The nanobody described here covered a largely helical surface of an Asp23/Gls24 family envelope stress response protein from Allobaculum. On this surface, nonpolar and aromatic side chains lay among polar and charged ones. All structures and outcomes reported here are computational predictions, not experimental measurements.

Target sequence: MSNQTSAMKVTDQYGSIVYNRSVFSAIARNVIDESKDVEVAESSKVFHADKLSWIEDGKLYISIPVRLGVNANVTDLCAALQNKIYESIEYMTDYKPESIEIQVVGFIF

Starting nanobody sequence: QVQLQESGGGLVQAGGSLRLSCAASGTINPLNPMGWYRQAPGKEREFVATITVFGRTRYADSVKGRFTISRDNAKNTVYLQMNSLKPEDTAVYYCAVLSVATKEPKYWGQGTQVTVSS

The two are predicted to dock like this:
């Protein structure tokens, strides 16, 4: 019951639509799943095993651990992924992520 | 595999209405946006409307206010309500499923003809 919210709310003709942060995680994961030379890493990081996104002070943050193809241009691929995730979330929800972090934790051999 | 089947096209007089339906078969990721495109004779296929699983809609300026896209996620079906039809709306209308990452069409239906007579 802190000042932290786990969801974003949009009003419609029947009441409201609440976007849980897991929705943003799902969008981000699907962008990775559609992308070549990258996969979401199974392992989890400190802030929580099952969550790729969080909302703090009304701002959306995303952090995704990935493994990259061994022959990929790391800098170009990660920048493209950040852009695609940003645009996809904005397209689907009109919400603009504050930060998108790609954590390169390994490679796909 | 995803297969899209449009229906509801036909001949209608200017000012009239039609409702298009597009049923998807196969496994569809609910996060993929769906939409309608159209191709008039001698022209390139153009965007008409899209809808996300969360109900966010986008329209081409030429149809805004006259067309309404909707989606029944349980039936994997998208609809296009077309009101106040004009001869310029004459085209083959295609249903599409869009990429989550790029928002470009990745699957197309076979199309349904809409003809608006003056």
């Amino acid at each position: 019951m802190s000042n932290q919210t786990s969801a974003m709310k949009v009003t419609d003709q029947y009441g409201s639509i609440v976007y849980n942060r897991s929705v943003f995680s799902a969008i981000a994961r699907n962008v990775i799943d559609e992308s070549k030379d990258v996969e979401v890493a199974e392992s989890s990081k400190v802030f929580h095993a099952d969550k790729l996104s969080w909302i703090e002070d009304g701002k959306l943050y995303i952090s995704i651990p990935v493994r990259l193809g061994v022959n990929a241009n790391v800098t170009d691929l990660c920048a493209a992924l950040q852009n695609k995730i940003y645009e996809s979330i904005e397209y689907m929800t009109d919400y603009k992520p504050e930060s998108i972090e790609i954590q390169v934790v390994g490679f796909i051999f | 595999q995803v297969q899209l089947q449009e229906s509801g096209g036909g001949l209608v007089q200017a000012g009239g209405s039609l409702r298009l339906s597009c049923a998807a078969s196969g496994t569809i990721n609910p996060l993929n946006p769906m939409g309608w495109y159209r191709q008039a004779p001698g022209k390139e296929r153009e965007f008409v409307a899209t809808i996300t699983v969360f109900g966010r809609t986008r329209y081409a300026d030429s149809v805004k206010g006259r067309f309404t896209i909707s989606r029944d996620n349980a039936k994997n079906t998208v609809y296009l309500q077309m009101n106040s039809l004009k001869p310029e709306d004459t085209a083959v209308y295609y249903c599409a499923v869009l990429s989550v990452a790029t928002k470009e069409p990745k699957y197309w239906g076979q199309g349904t003809q809409v003809t608006v007579s003056s």

Residues are numbered sequentially along each chain, without antibody-specific numbering. In the starting model, the binder's CDR1 lay over the target's A26, I27 and N30 and reached E34, Y91 and M92. CDR2 covered target Y19, V23 and the stretch from Y91 to D94, while CDR3 met N30, V31, E34, E87, S88, Y91 and M92.

Each round made one or two changes to the parent sequence, the best design up to that point, and its computed outcome was compared with that of the parent.

## Round 1: L31Y and R58L

The binder changes L31Y in CDR1 and R58L in CDR2 were together disfavored by the calculation. L31 had rested against target A26, I27, N30 and M92, while R58 had lain against target Y91 and hydrogen-bonded to its backbone. The variant could not be placed reliably on the target, so its contacts were unknown. Tyrosine may have been too bulky for the leucine site, and a leucine side chain cannot donate a hydrogen bond, but the two effects could not be separated. Neither change was kept.

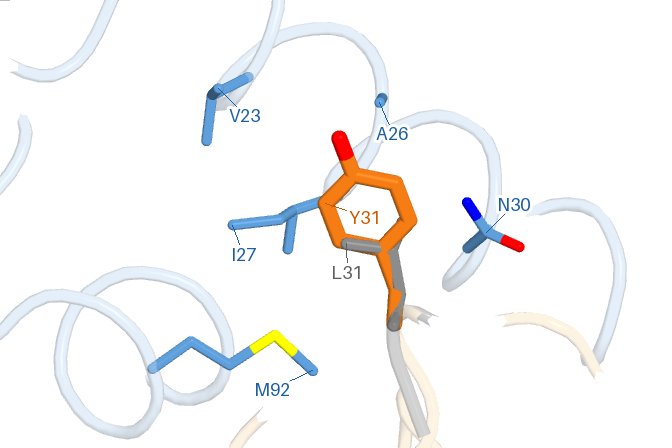
L31Y is shown with the old side chain in gray, the new one in orange, and target V23, A26, I27, N30 and M92 in blue. Dashes in these pictures mark polar contacts in a single prediction; only those that persist from model to model count as bonds in the text.

## Round 2: R58T

With R58T alone, predicted binding was weaker, and the arginine stayed. Again the model gave no dependable binding geometry. Threonine is polar but short, and probably could neither cover target Y91 nor reach its backbone as the arginine had.

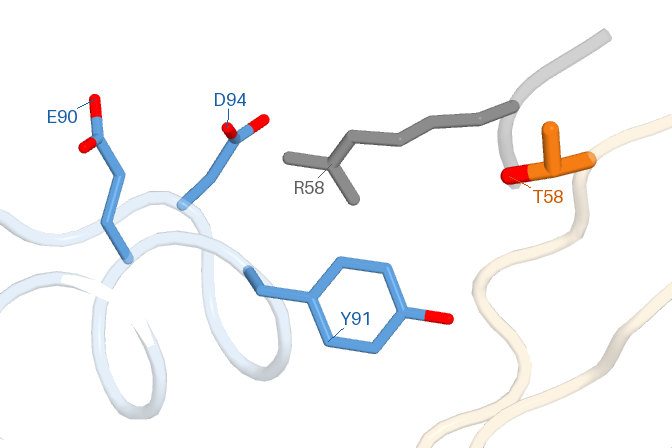
R58T is shown with target E90, Y91 and D94.

## Round 3: T52A and F54G

T52A and F54G, both in CDR2, came out behind in the prediction and were dropped. Binder T52 had touched target Y91 and M92, and the ring of F54 had covered target Y19, V23, M92 and T93. No trustworthy complex emerged for the variant. Both changes removed side-chain bulk from a mostly nonpolar patch, a plausible cause of the loss, although their separate shares were unknown.

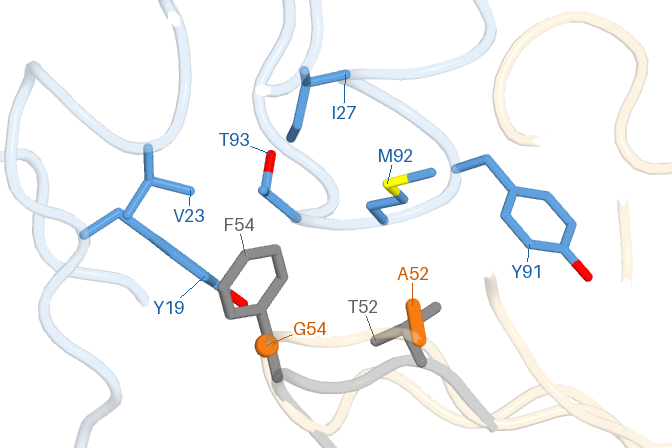
F54G and T52A are shown with target Y19, V23, I27, Y91, M92 and T93.

## Round 4: V100L

V100L in CDR3 gave a predicted gain and entered the parent sequence. The valine had contacted target N30, E34 and M92. Leucine gave up the packing against E34 but kept N30 and M92 and added I27, V31 and S88, while its backbone remained hydrogen-bonded to target E34 and S88. The longer hydrocarbon side chain appeared to fill the space between the target's helices more completely.

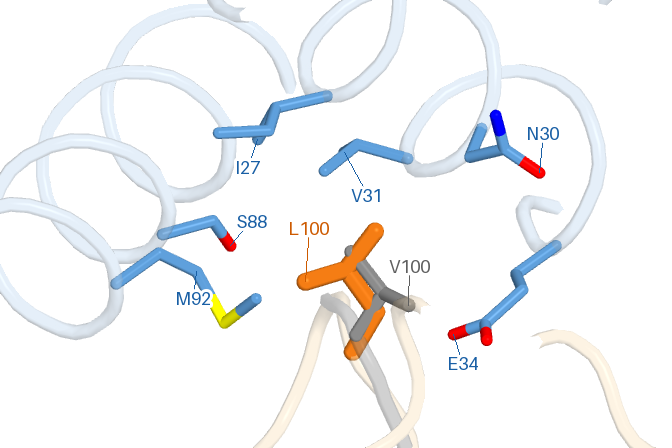
V100L is shown with target I27, N30, V31, E34, S88 and M92.

## Round 5: L31M and R58K

L31M combined with R58K was predicted to be harmful, and the parent sequence was retained. Methionine touched the same target residues as leucine had in the current parent model, A26, I27 and N30. Lysine likewise lay against target Y91, as arginine had. The contacts therefore did not explain the loss, and neither conservative change could be singled out.

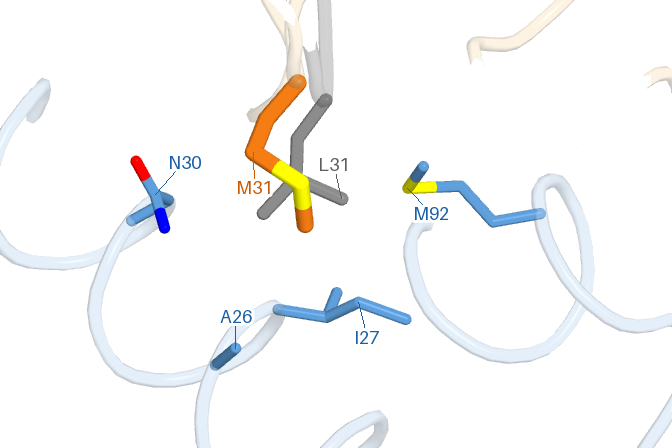
L31M is shown with target A26, I27, N30 and M92.

## Round 6: A101P

A101P in CDR3 produced a large predicted loss and was discarded. The alanine had sat against target V31 and E34, with a backbone hydrogen bond to E34. The position of the proline variant on the target was uncertain. Proline has no amide hydrogen to donate and, perhaps more importantly, restricts the backbone, so it may have distorted the loop carrying binder L100.

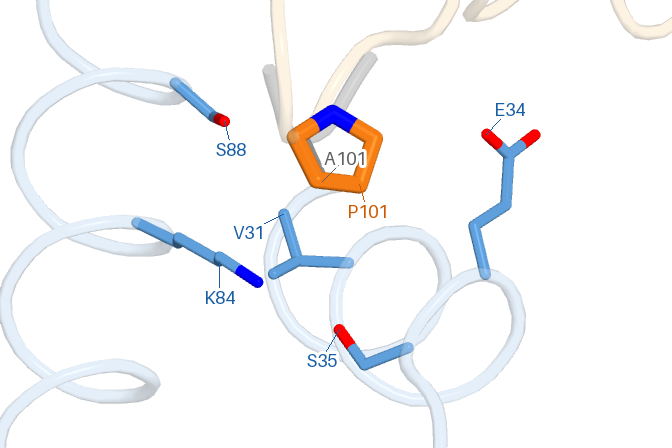
A101P is shown with target V31, E34, S35, K84 and S88.

## Round 7: P33V

The calculation disfavored P33V in CDR1, so the proline remained. Valine touched target Y91, just as proline had. Elsewhere, binder R56 gained contact with target T93, but binder L31 lost contact with target N30, and binder N32 lost its hydrogen bond to target E34. Replacing the proline may have shifted CDR1 without supplying any new contact at position 33 in return.

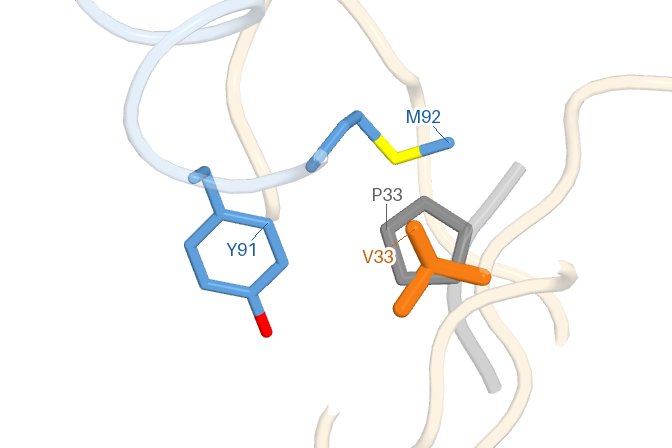
P33V is shown with target Y91 and M92.

## Round 8: R56Y and A101V

Predicted binding was much weaker with R56Y in CDR2 and A101V in CDR3, and neither was carried forward. Binder R56 had formed a salt bridge with target D94 and a hydrogen bond to the backbone of target Y91; tyrosine merely rested against D94. Valine at 101 kept target V31 and E34 and reached K84, but lost the backbone hydrogen bond to E34.

Binder N32 also lost its bond to E34, while binder L31 gained contact with target M92 and binder T52 bonded to the M92 backbone. The missing polar interactions, including the charge pair, could account for the result, but the cost could not be divided between the changes.

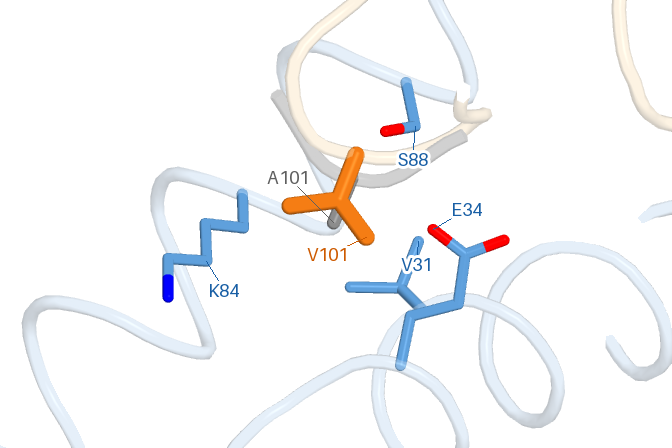
A101V is shown with target V31, E34, K84 and S88.

## Round 9: S99D

S99D in CDR3 came out behind the parent sequence in the prediction and was not adopted. The serine had hydrogen-bonded to target E34. Aspartate instead placed a negative charge against that glutamate, and neighboring binder L100 lost contact with target N30. Repulsion between the carboxylates was the likely cause.

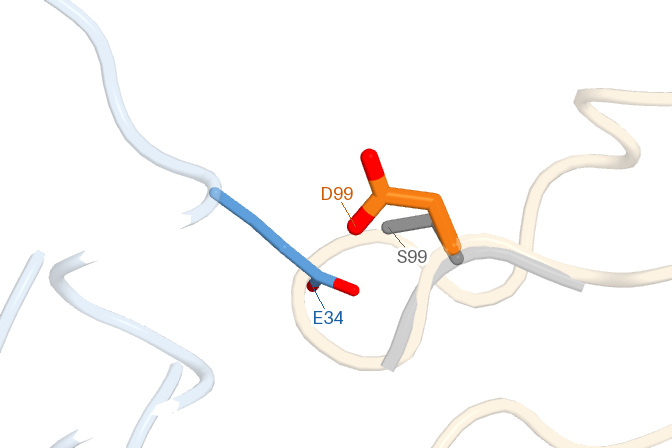
S99D is shown with target E34.

## Round 10: K103L

K103L in CDR3 was favored by the calculation and joined the parent sequence. Although the lysine had paired with target E87 in the starting model, in the current parent it hydrogen-bonded to target S88 and lay against Y91. Leucine gave up that bond and nestled against E87 and Y91. A nonpolar side chain may have suited the aromatic ring and the aliphatic part of the glutamate better than a charged one, which is costly to strip of water.

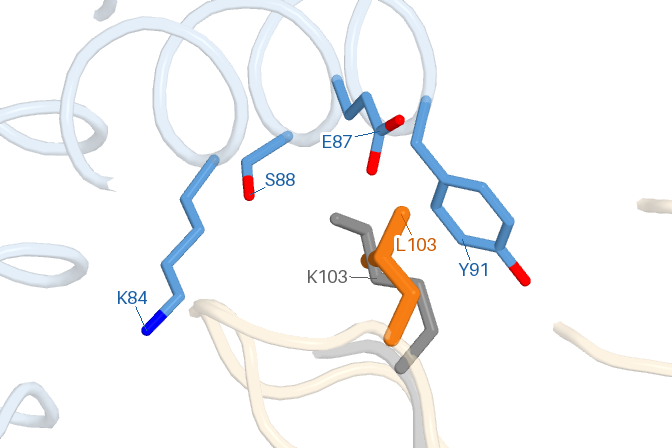
K103L is shown with target K84, E87, S88 and Y91.

## Round 11: F54A and S99N

F54A together with S99N was strongly disfavored by the calculation, leaving the parent sequence unchanged. The variant had no reliable placement on the target. Alanine removed the ring that had covered target Y19, V23, M92 and T93, and asparagine replaced the small serine bonded to target E34. The result agreed with round 3 in suggesting a need for bulk at binder position 54, but neither round changed that position alone.

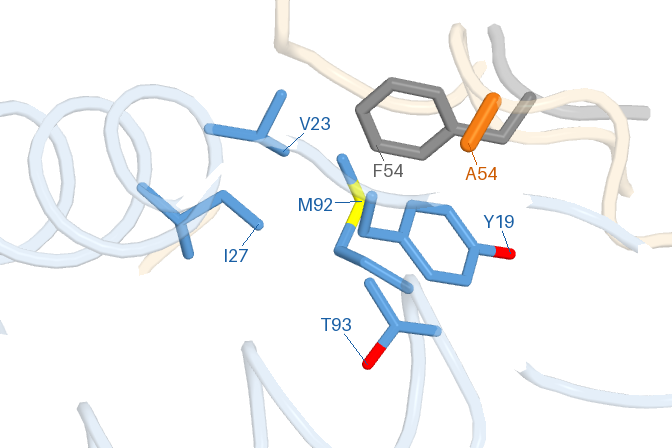
F54A is shown with target Y19, V23, I27, M92 and T93.

## Round 12: T52V and R58Y

T52V and R58Y in CDR2 were jointly predicted to be helpful, and both were carried forward. Valine kept the threonine's contacts with target Y91 and M92, presenting a methyl group in place of a hydroxyl. Tyrosine, like arginine, lay against Y91 and hydrogen-bonded to its backbone. Binder L31 also gained contact with target M92, and binder R56 with target T93.

Tyrosine and arginine both offer a flat surface and a far-reaching hydrogen-bond donor, a combination absent from the leucine, threonine and lysine tried at 58. That may explain why tyrosine could stand in for arginine, although the gain belonged to the pair of changes.

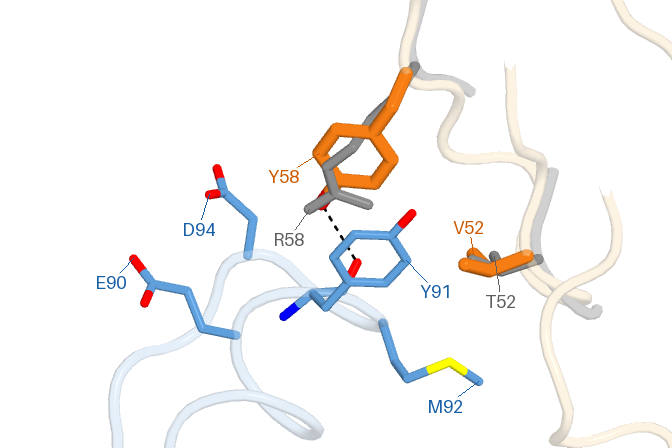
R58Y and T52V are shown with target E90, Y91, M92 and D94.

## Round 13: A101T

A101T led to a predicted loss, and the alanine was retained. Threonine kept the contact with target V31 and the backbone hydrogen bond to target E34. It also reached target K84 and added hydrogen bonds to E34 and the V31 backbone. However, binder L100 lost contact with target I27. Branching close to the backbone may have nudged the loop, but the contacts did not clearly explain the result, and the added bonds brought no net predicted benefit.

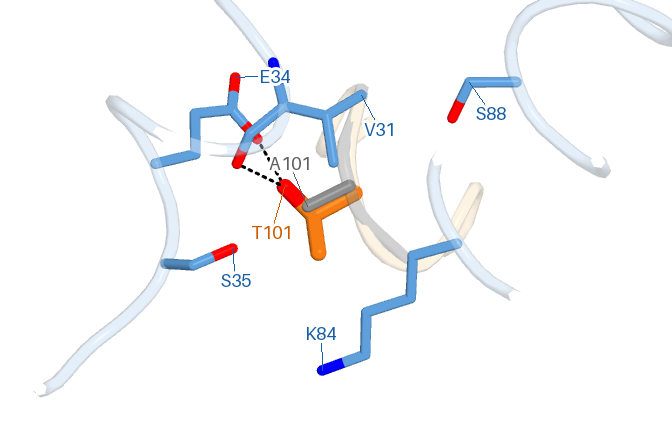
A101T is shown with target V31, E34, S35, K84 and S88.

## Round 14: S99G

S99G was predicted to be harmless but offered no clear advantage, so the serine stayed. Glycine lost the hydrogen bond to target E34 and only grazed that residue. Binder K106 lost its salt bridge to E34, and binder L100 its contact with target I27. These interactions seemed dispensable here, suggesting that the loss with aspartate in round 9 arose more from the added charge than from the missing hydroxyl.

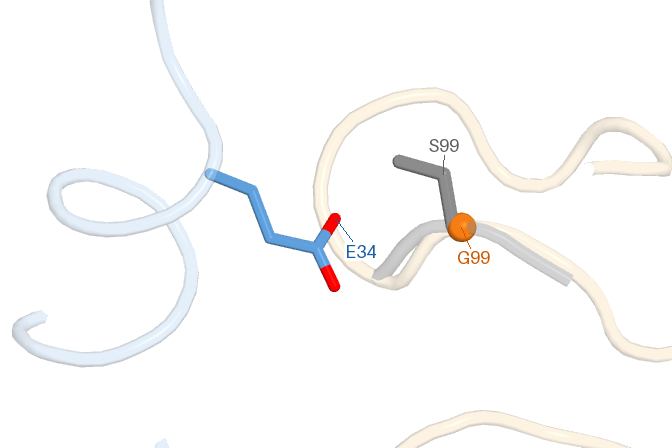
S99G is shown with target E34.

## Round 15: P33I and A101Y

P33I in CDR1 and A101Y in CDR3 together came out ahead in the prediction, and both entered the parent sequence. Isoleucine kept the proline's contact with target Y91 and extended to M92, which valine had not reached in round 7. Tyrosine lost the alanine's backbone hydrogen bond to target E34 but spread across V31, E34, S35 and K84.

Binder L103 gained contact with target S88, whereas binder L31 lost N30 and M92, and binder N32 lost its bond to E34. The broader coverage by the new side chains presumably outweighed these losses, though neither change was tested alone.

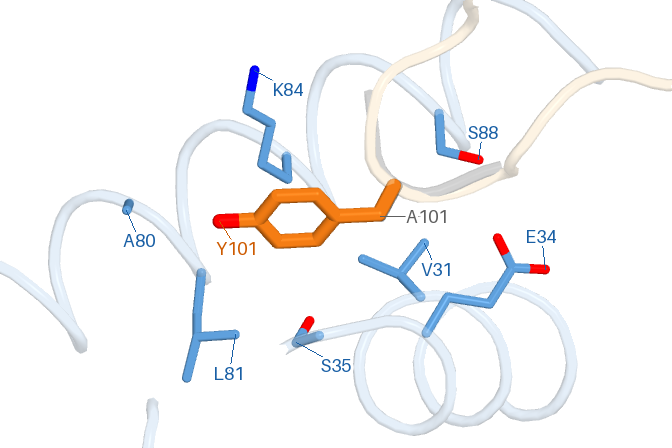
A101Y is shown with target V31, E34, S35, A80, L81, K84 and S88.

## Round 16: S99D and Y101S

With S99D and Y101S, predicted binding was weaker, and both changes were discarded. Aspartate again replaced a hydrogen bond to target E34 with a close approach of like charges. Serine at 101 touched target V31 and E34 but no longer reached S35 or K84, while binder L100 gained packing against E34. Because S99D had been disfavored by itself, this round did not establish how much the tyrosine contributed.

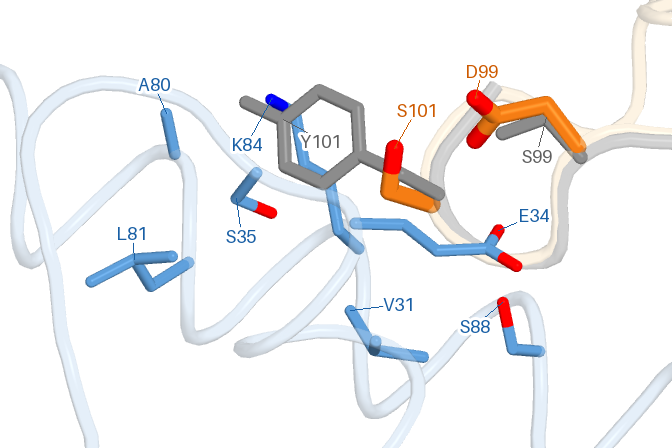
Y101S and S99D are shown with target V31, E34, S35, A80, L81, K84 and S88.

## Final design and interface preferences

The best design overall was that of round 15, carrying P33I, T52V, R58Y, V100L, A101Y and K103L. Its predicted binding was much stronger than that of the starting nanobody, and its interface was modelled with confidence.

Final nanobody sequence: QVQLQESGGGLVQAGGSLRLSCAASGTINPLNIMGWYRQAPGKEREFVATIVVFGRTYYADSVKGRFTISRDNAKNTVYLQMNSLKPEDTAVYYCAVLSLYTLEPKYWGQGTQVTVSS

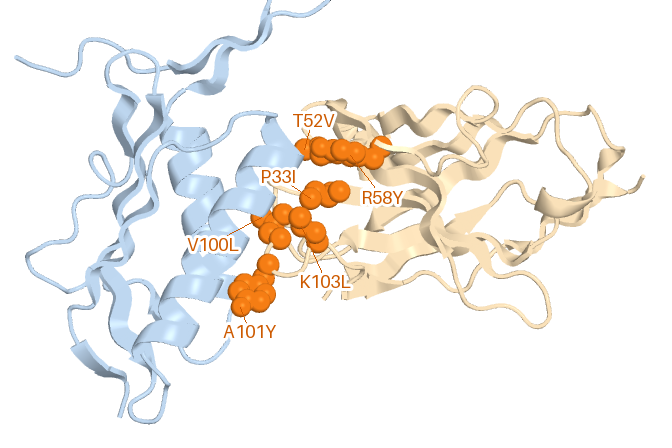
The whole final complex is shown with the target in pale blue, the binder in pale orange, and side chains that differ from the start as orange spheres.

The predictions favored close, largely nonpolar coverage of target Y91, M92 and the adjoining helical surface. The clearest evidence was for leucine at binder positions 100, near target N30 and M92, and 103, against target E87, S88 and Y91, since each was introduced alone. Paired changes supported aliphatic residues at binder positions 33 and 52, both over Y91 and M92, and tyrosines at 58, beside Y91, and 101, across target V31, E34, S35 and K84.

Among the retained binder residues, L31 covered target A26 and I27, F54 covered the patch around target Y19 and V23, and R56 supplied a positive charge to target D94. Every replacement at these positions was disfavored, though always alongside another change. Binder N29 and T50 hydrogen-bonded to target N30 and Y91, respectively, but were never varied.

The calculations favored a small, uncharged residue at binder position 99 over an acid facing target E34. They also argued against proline or threonine at 101, threonine at 58, valine at 33 and, less directly, loss of the ring at 54. Overall, the predictions favored side chains long enough to cover the target's nonpolar surface, even at the expense of an occasional hydrogen bond.